# Side-chain swaps in a nanobody against a Devosia LprI-like domain

The target is the lysozyme inhibitor LprI-like N-terminal domain-containing protein from Devosia.

Target sequence: MLKRYLFVLPMLLLISPGQADDVLDELSARSHVPVGELEDILADCETTQMAMNLCAFYDFVEADMNLEKIVQDNAEGMSKTETKAHLDEIAAWRSEAEGECNAAADEEAEGGSMRPMVYSYCMQEKLDQRATEEVEG

Starting nanobody, numbered sequentially like the target: QVQLVESGGGLVQPGRSLRLSCAASGYIKIFYEMAWYRQAPGKQRELVASITYYGRTNYADSVKGRFTISRDNGKNTVYLQMNSLKPEDTAVYYCNVNYRSYWGQGTQVTVSS

Here is the predicted structure of the unmutated complex.
Amino acid sequence: MLKRYLFVLPMLLLISPGQADDVLDELSARSHVPVGELEDILADCETTQMAMNLCAFYDFVEADMNLEKIVQDNAEGMSKTETKAHLDEIAAWRSEAEGECNAAADEEAEGGSMRPMVYSYCMQEKLDQRATEEVEG
Amino acid sequence: QVQLVESGGGLVQPGRSLRLSCAASGYIKIFYEMAWYRQAPGKQRELVASITYYGRTNYADSVKGRFTISRDNGKNTVYLQMNSLKPEDTAVYYCNVNYRSYWGQGTQVTVSS
Repeated sequence: MLKRYLFVLPMLLLISPGQADDVLDELSARSHVPVGELEDILADCETTQMAMNLCAFYDFVEADMNLEKIVQDNAEGMSKTETKAHLDEIAAWRSEAEGECNAAADEEAEGGSMRPMVYSYCMQEKLDQRATEEVEG
Repeated sequence: QVQLVESGGGLVQPGRSLRLSCAASGYIKIFYEMAWYRQAPGKQRELVASITYYGRTNYADSVKGRFTISRDNGKNTVYLQMNSLKPEDTAVYYCNVNYRSYWGQGTQVTVSS
């Protein structure tokens, strides 16, 4: 009986997705652009700088959601104290990464409209690197 | 599915030149950062050079001044011009896009007398 209740709990956790459809929904929420419009823009990313910025933002959001999923999975084997300490470490790392990528974007774009694209790909690379470290442990 | 096809490697004498190419294809929204890595036997894969969509480059110290990275955005192709080759440049060379885990077969560069 207790084992069946434990299986129910993992099913509820699996409702919290990190799949491609969920990336589009999250991008819509963060960009304030409706999903249908995003689908059109994402079909041809190199048409305008705005399209390139949104496509880059998609890649950033995907990497961000992937890291969050890995961190949450790792936390399932941790105490509450250990989880808080690790989340605090991730938050500090993220703040540093954001600072570095803002600096890189400012230097590279020099006030130009490509700044969001530079920032997004800088963050995507750092997030993917961190995700690998979290898996390798 | 992303496909990366490296070419242009070979066996050359020290001091000679080679030009590597990598054609990238498949579903990537933007080929933003393209890069060359290399891996010698028993060593970790290391970054050699990178270039962004707008042309900003970065080079490993060991190749700076001898190697030049370039790209053709219309063909999603990245190149590595390798001049003044040394035995220490012997490795399998791989290209990469957006720091993702897609790796091709690579192309062997062997520099020996």

All structures and outcomes here come from computation, not measurement.

## Step 1: N98->F

Swapping N98->F in CDR3 is predicted to be severely damaging. In the starting design, N98 rests against target Y121 and hydrogen-bonds to target Q124 through a backbone contact. With phenylalanine, the nanobody cannot be placed reliably. A bulky ring may not fit where the small amide lies against this helix.

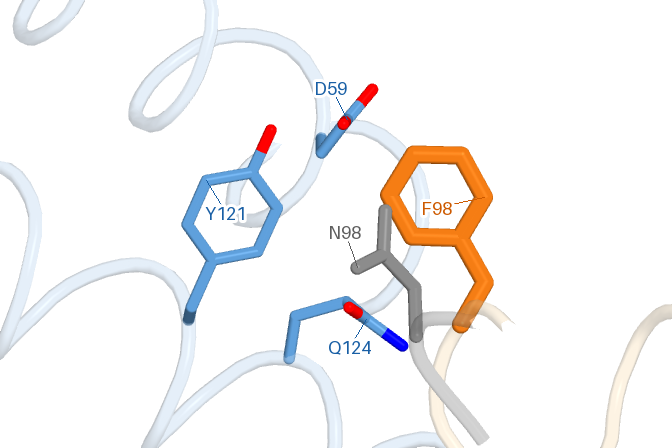
N98->F is overlaid on the earlier pose near target D59, Y121 and Q124, with the old side chain gray, the new one orange and target residues blue. These views use one predicted model apiece and draw its polar contacts as dashes; a bond that most other predictions lack is treated as absent in the text.

## Step 2: K29->Q and Y99->W

Together, K29->Q in CDR1 and Y99->W in CDR3 are predicted to be highly damaging. K29 lies along target L42, C45, C55 and Y58 and forms a salt bridge with D59, while Y99 touches target E125 and Q129. Glutamine removes the bridging charge and tryptophan adds bulk. Either could explain why no dependable pose emerges.

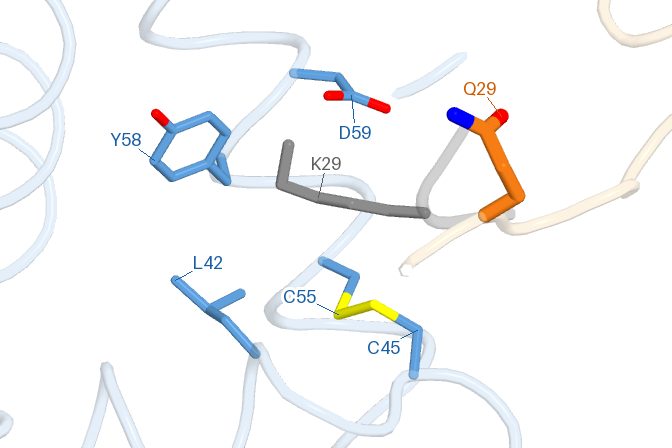
K29->Q is shown with target L42, C45, C55, Y58 and D59.

## Step 3: Y54->P and N98->G

Severe damage is also predicted for Y54->P in CDR2 combined with N98->G. Y54 leans on target M114, and N98 on target Y121. Proline removes the ring and constrains the backbone, while glycine leaves no side chain. The variant's placement is uncertain, and the two effects cannot be separated.

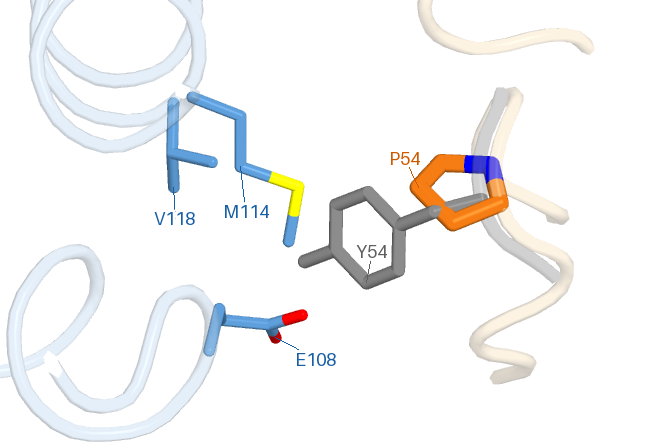
Y54->P is overlaid on the earlier pose near target E108, M114 and V118.

## Step 4: R56->E and Y99->E

The pairing of R56->E in CDR2 with Y99->E is predicted to be very damaging. R56 forms a salt bridge with target E108, and Y99 sits against target E125. Both swaps put negative charge beside a glutamate, so repulsion plausibly explains the lack of a settled pose.

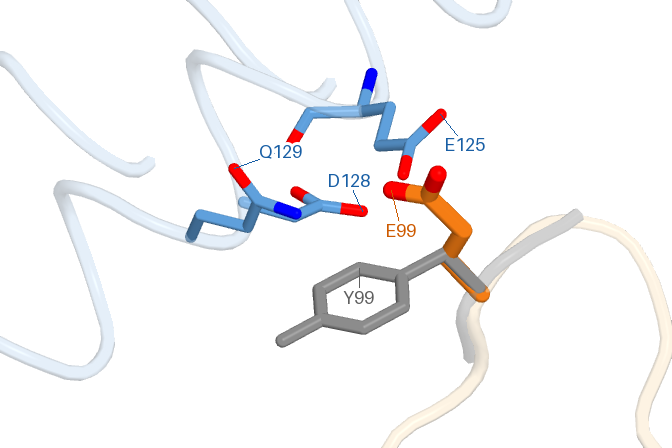
Y99->E is overlaid on the earlier pose near target E125, D128 and Q129.

## Step 5: Y32->G

On its own, Y32->G in CDR1 is predicted to be severely damaging. The tyrosine covers target M117 and Y121, a turn apart on a helix. Glycine yields no reliable complex, probably because it uncovers this hydrophobic patch and loosens the loop.

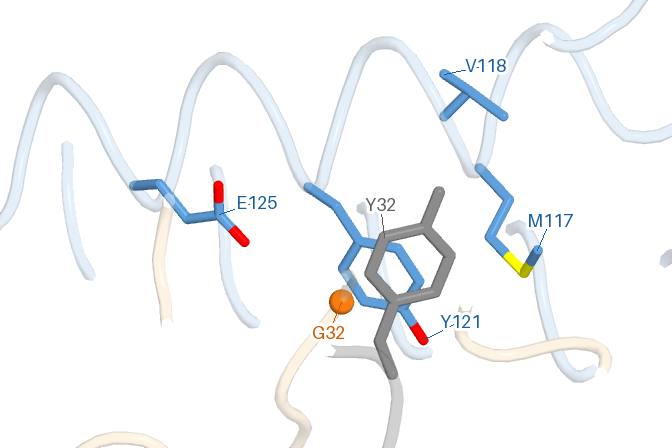
Y32->G is shown with target M117, V118, Y121 and E125.

## Step 6: I30->V and N98->M

Combining I30->V in CDR1 with N98->M is predicted to be highly damaging. I30 nestles among target M52, C55 and Y121, and N98 also meets Y121. Valine may underfill its space, or the longer methionine may crowd its own. With no trustworthy pose, neither can be singled out, and the starting nanobody remains the working design.

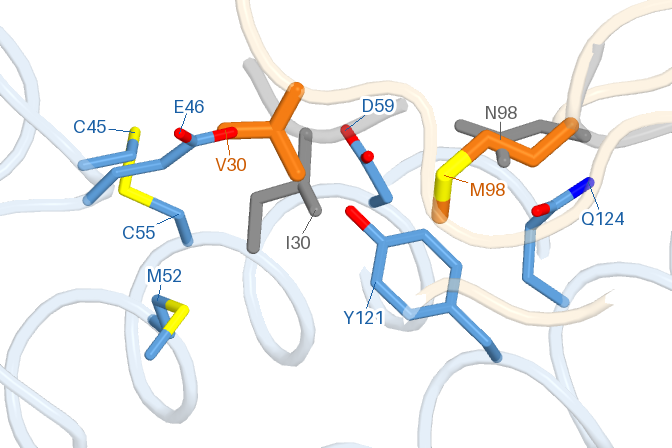
I30->V and N98->M are overlaid on the earlier pose near target C45, M52, C55, Y121 and Q124.

## Step 7: K29->R and Y53->L

K29->R with Y53->L in CDR2 is predicted to be advantageous. Arginine keeps the salt bridge to target D59 and the contacts with C45, C55 and Y58, but loses L42. Leucine gives up the tyrosine's contact with target M52 and only grazes M117. Arginine's broad charged group may suit D59, though the contacts do not explain the gain or assign it to either swap. Both enter the working design.

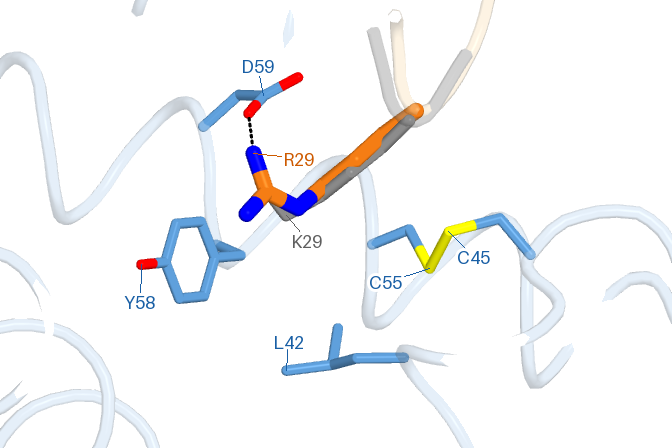
K29->R is shown with target L42, C45, C55, Y58 and D59.

## Step 8: Y54->F

Though chemically modest, Y54->F is predicted to be severely damaging. In the working design, Y54 now hydrogen-bonds to target Q49 and lies against M114 and M117. Phenylalanine keeps the ring but lacks the hydroxyl, and the pose becomes unreliable. This suggests that the polar tip matters.

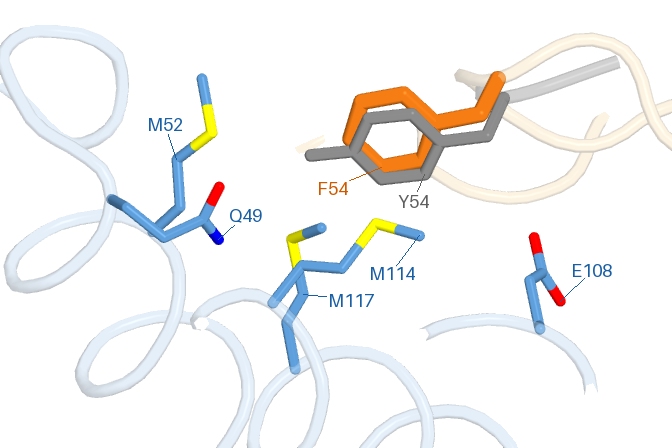
Y54->F is shown with target Q49, M52, E108, M114 and M117.

## Step 9: F31->I and Y99->G

The prediction for F31->I in CDR1 together with Y99->G is advantageous. Neither residue at position 31 makes lasting contact with the target. Glycine trades the tyrosine's contacts with target E125 and Q129 for a faint brush with E125, so that ring is dispensable here. The loops may settle more easily, but the contacts leave the gain unexplained. The working design takes both swaps.

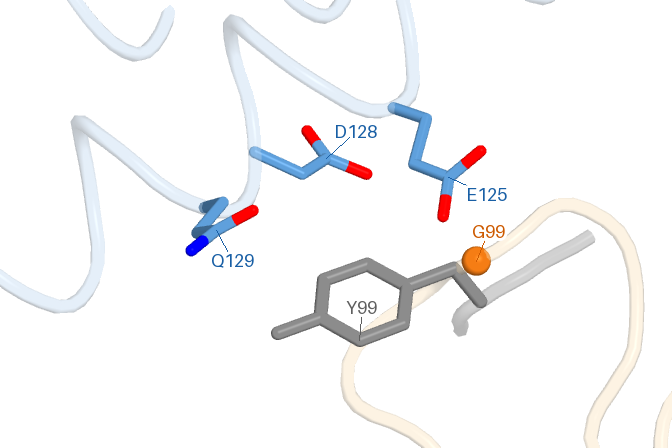
Y99->G is shown with target E125, D128 and Q129.

## Step 10: Y32->W and Y54->R

Introducing Y32->W and Y54->R is predicted to be very damaging. Y32 now spans target M117, V118 and Y121, while Y54 contacts target M114. Tryptophan may be too large for its patch, and arginine puts a charge beside a nonpolar methionine. No convincing pose is available to distinguish these explanations.

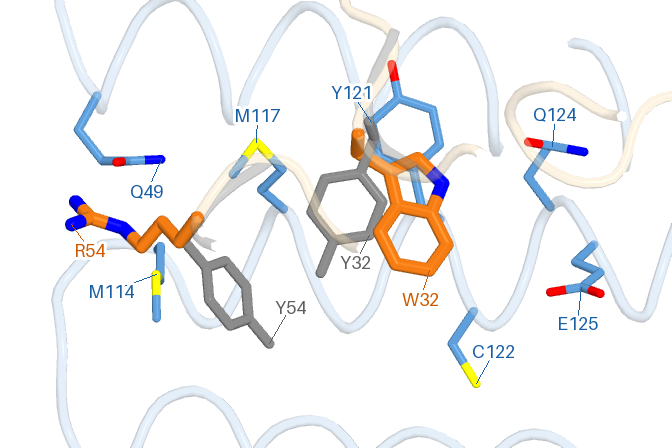
Y32->W and Y54->R are overlaid on the earlier pose near target Q49, M114, M117, Y121, Q124 and E125.

## Step 11: E33->D and N98->V

Paired with N98->V, the swap E33->D just after the CDR1 tyrosine is predicted to be severely damaging. E33 sits near the like-charged target E125, and aspartate retains that charge. Valine replaces the amide beside target Y121 and Q124 with a branched, nonpolar group. The placement is again uncertain. Every replacement of N98 appears in a damaging variant, although only phenylalanine is tested alone.

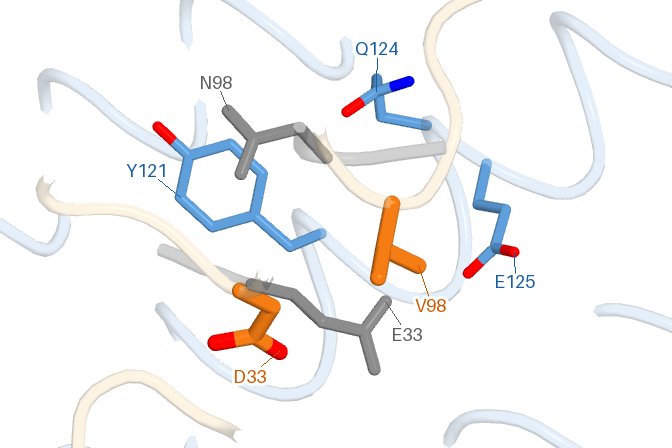
E33->D and N98->V are overlaid on the earlier pose near target Y121, Q124 and E125.

## Step 12: Y54->V

By itself, Y54->V is predicted to be highly damaging. Valine still touches target M114, but the nanobody's Y32 loses its contact with target V118. Considered with the phenylalanine result, this suggests that nonpolar contact alone is insufficient. The tyrosine's reach and hydroxyl may help seat the neighboring loop too.

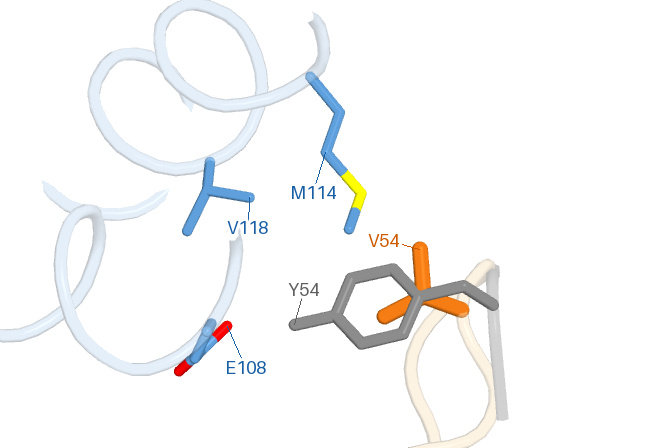
Y54->V is shown with target E108, M114 and V118.

## Step 13: R29->I and I30->L

R29->I and I30->L are jointly predicted to be very damaging. R29 supplies the salt bridge to target D59, which isoleucine cannot make. I30 fits among target C45, M52, C55 and Y121, where leucine offers the same volume with different branching. Either the lost charge or the altered shape could leave the pose unresolved.

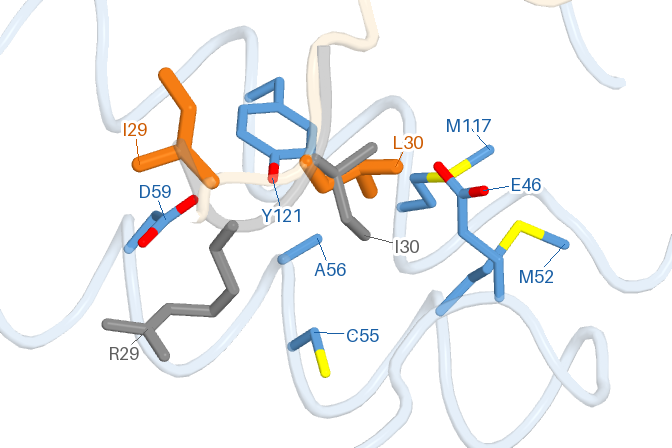
R29->I and I30->L are overlaid on the earlier pose near target M52, C55, D59, M117 and Y121.

## Step 14: I30->S

The single swap I30->S is predicted to be severely damaging. Serine hydrogen-bonds to target Y121, and the nanobody's R100 gains a salt bridge to target D59. However, isoleucine's snug contacts with C45, M52, C55 and Y121 disappear. The new polar interactions apparently cannot replace a well-fitted hydrophobic side chain.

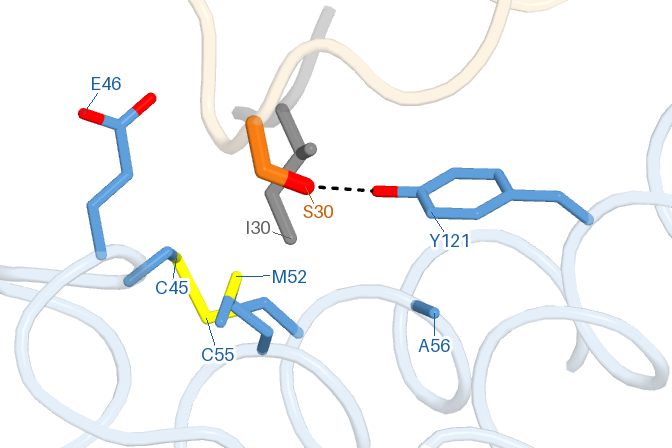
I30->S is shown with target C45, E46, M52, C55, A56 and Y121.

## Step 15: Y32->T

Y32->T is predicted to be highly damaging. Threonine keeps a hydroxyl but is probably too short to cover target M117, V118 and Y121, and no reliable placement results. As with glycine, the likely cost is the missing aromatic surface.

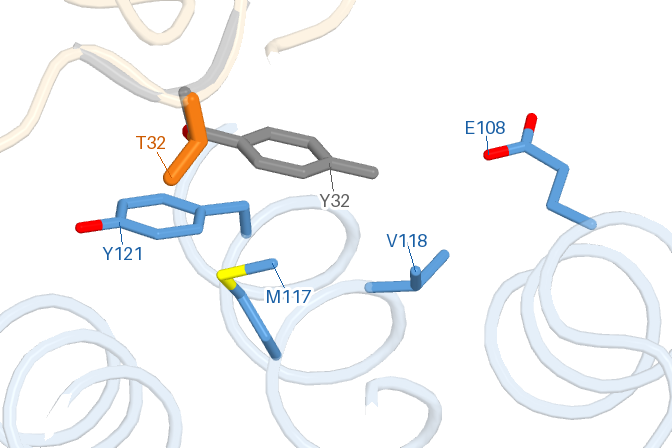
Y32->T is overlaid on the earlier pose near target E108, M117, V118 and Y121.

## Step 16: E33->T

Changing E33->T is predicted to be advantageous. Glutamate holds a negative charge close to target E125, whereas neutral threonine hydrogen-bonds to it. The gain probably comes from turning a repulsion into an attraction, which aspartate could not do. This swap joins the working design.

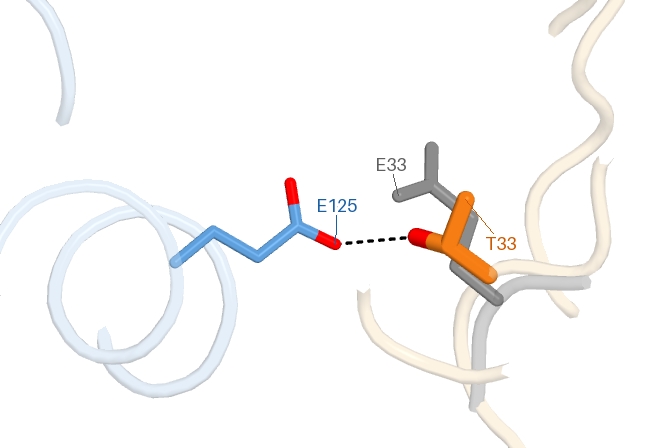
E33->T is shown with target E125.

## The resulting design

The best design overall carries K29->R, F31->I, E33->T, Y53->L and Y99->G. It is predicted to be far better than the start, with moderate confidence in its modelled interface.

Final sequence: QVQLVESGGGLVQPGRSLRLSCAASGYIRIIYTMAWYRQAPGKQRELVASITLYGRTNYADSVKGRFTISRDNGKNTVYLQMNSLKPEDTAVYYCNVNGRSYWGQGTQVTVSS

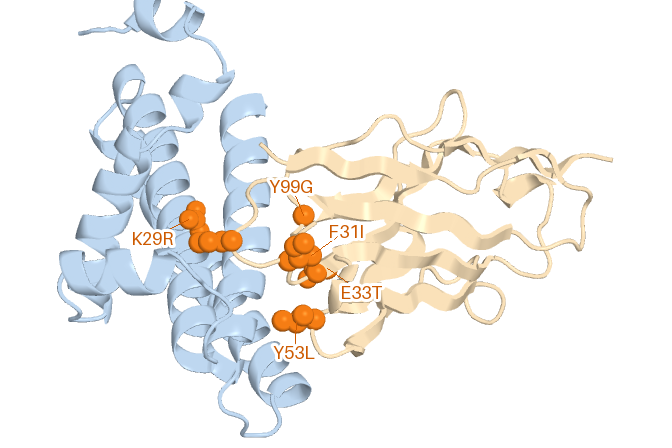
The whole final complex shows the target in pale blue, the nanobody in pale orange and side chains that differ from the start as orange spheres.

## What this target wants from a binder

The predictions favor a closely fitted hydrophobic center on this mostly helical site. The nanobody's I30 fills the space among target C45, M52, C55 and Y121, and Y32 covers target M117, V118 and Y121. Position 54 favors tyrosine, which meets target M114 and M117 and hydrogen-bonds to Q49 in the final model, though not in every earlier one. Position 98 favors the compact asparagine beside target Y121 and Q124.

Around this center, the predictions favor positive charges and neutral hydrogen-bond donors facing the target's acidic residues. In the final model, binder R29 pairs with target D59, R56 with E107, and R100 with D128. Binder T33 hydrogen-bonds to target E125, and T52 to E108. Of these, only T33 is supported by a swap made alone. Positions 31, 53 and 99 make little final contact and do not need their original rings.

The predictions argue against stripping down positions 30 or 32, removing the hydroxyl at 54, putting a large ring at 98, or placing negative charge beside E125. Paired swaps suggest, less firmly, that losing the positive charge at 29 or reversing it at 56 should also be avoided.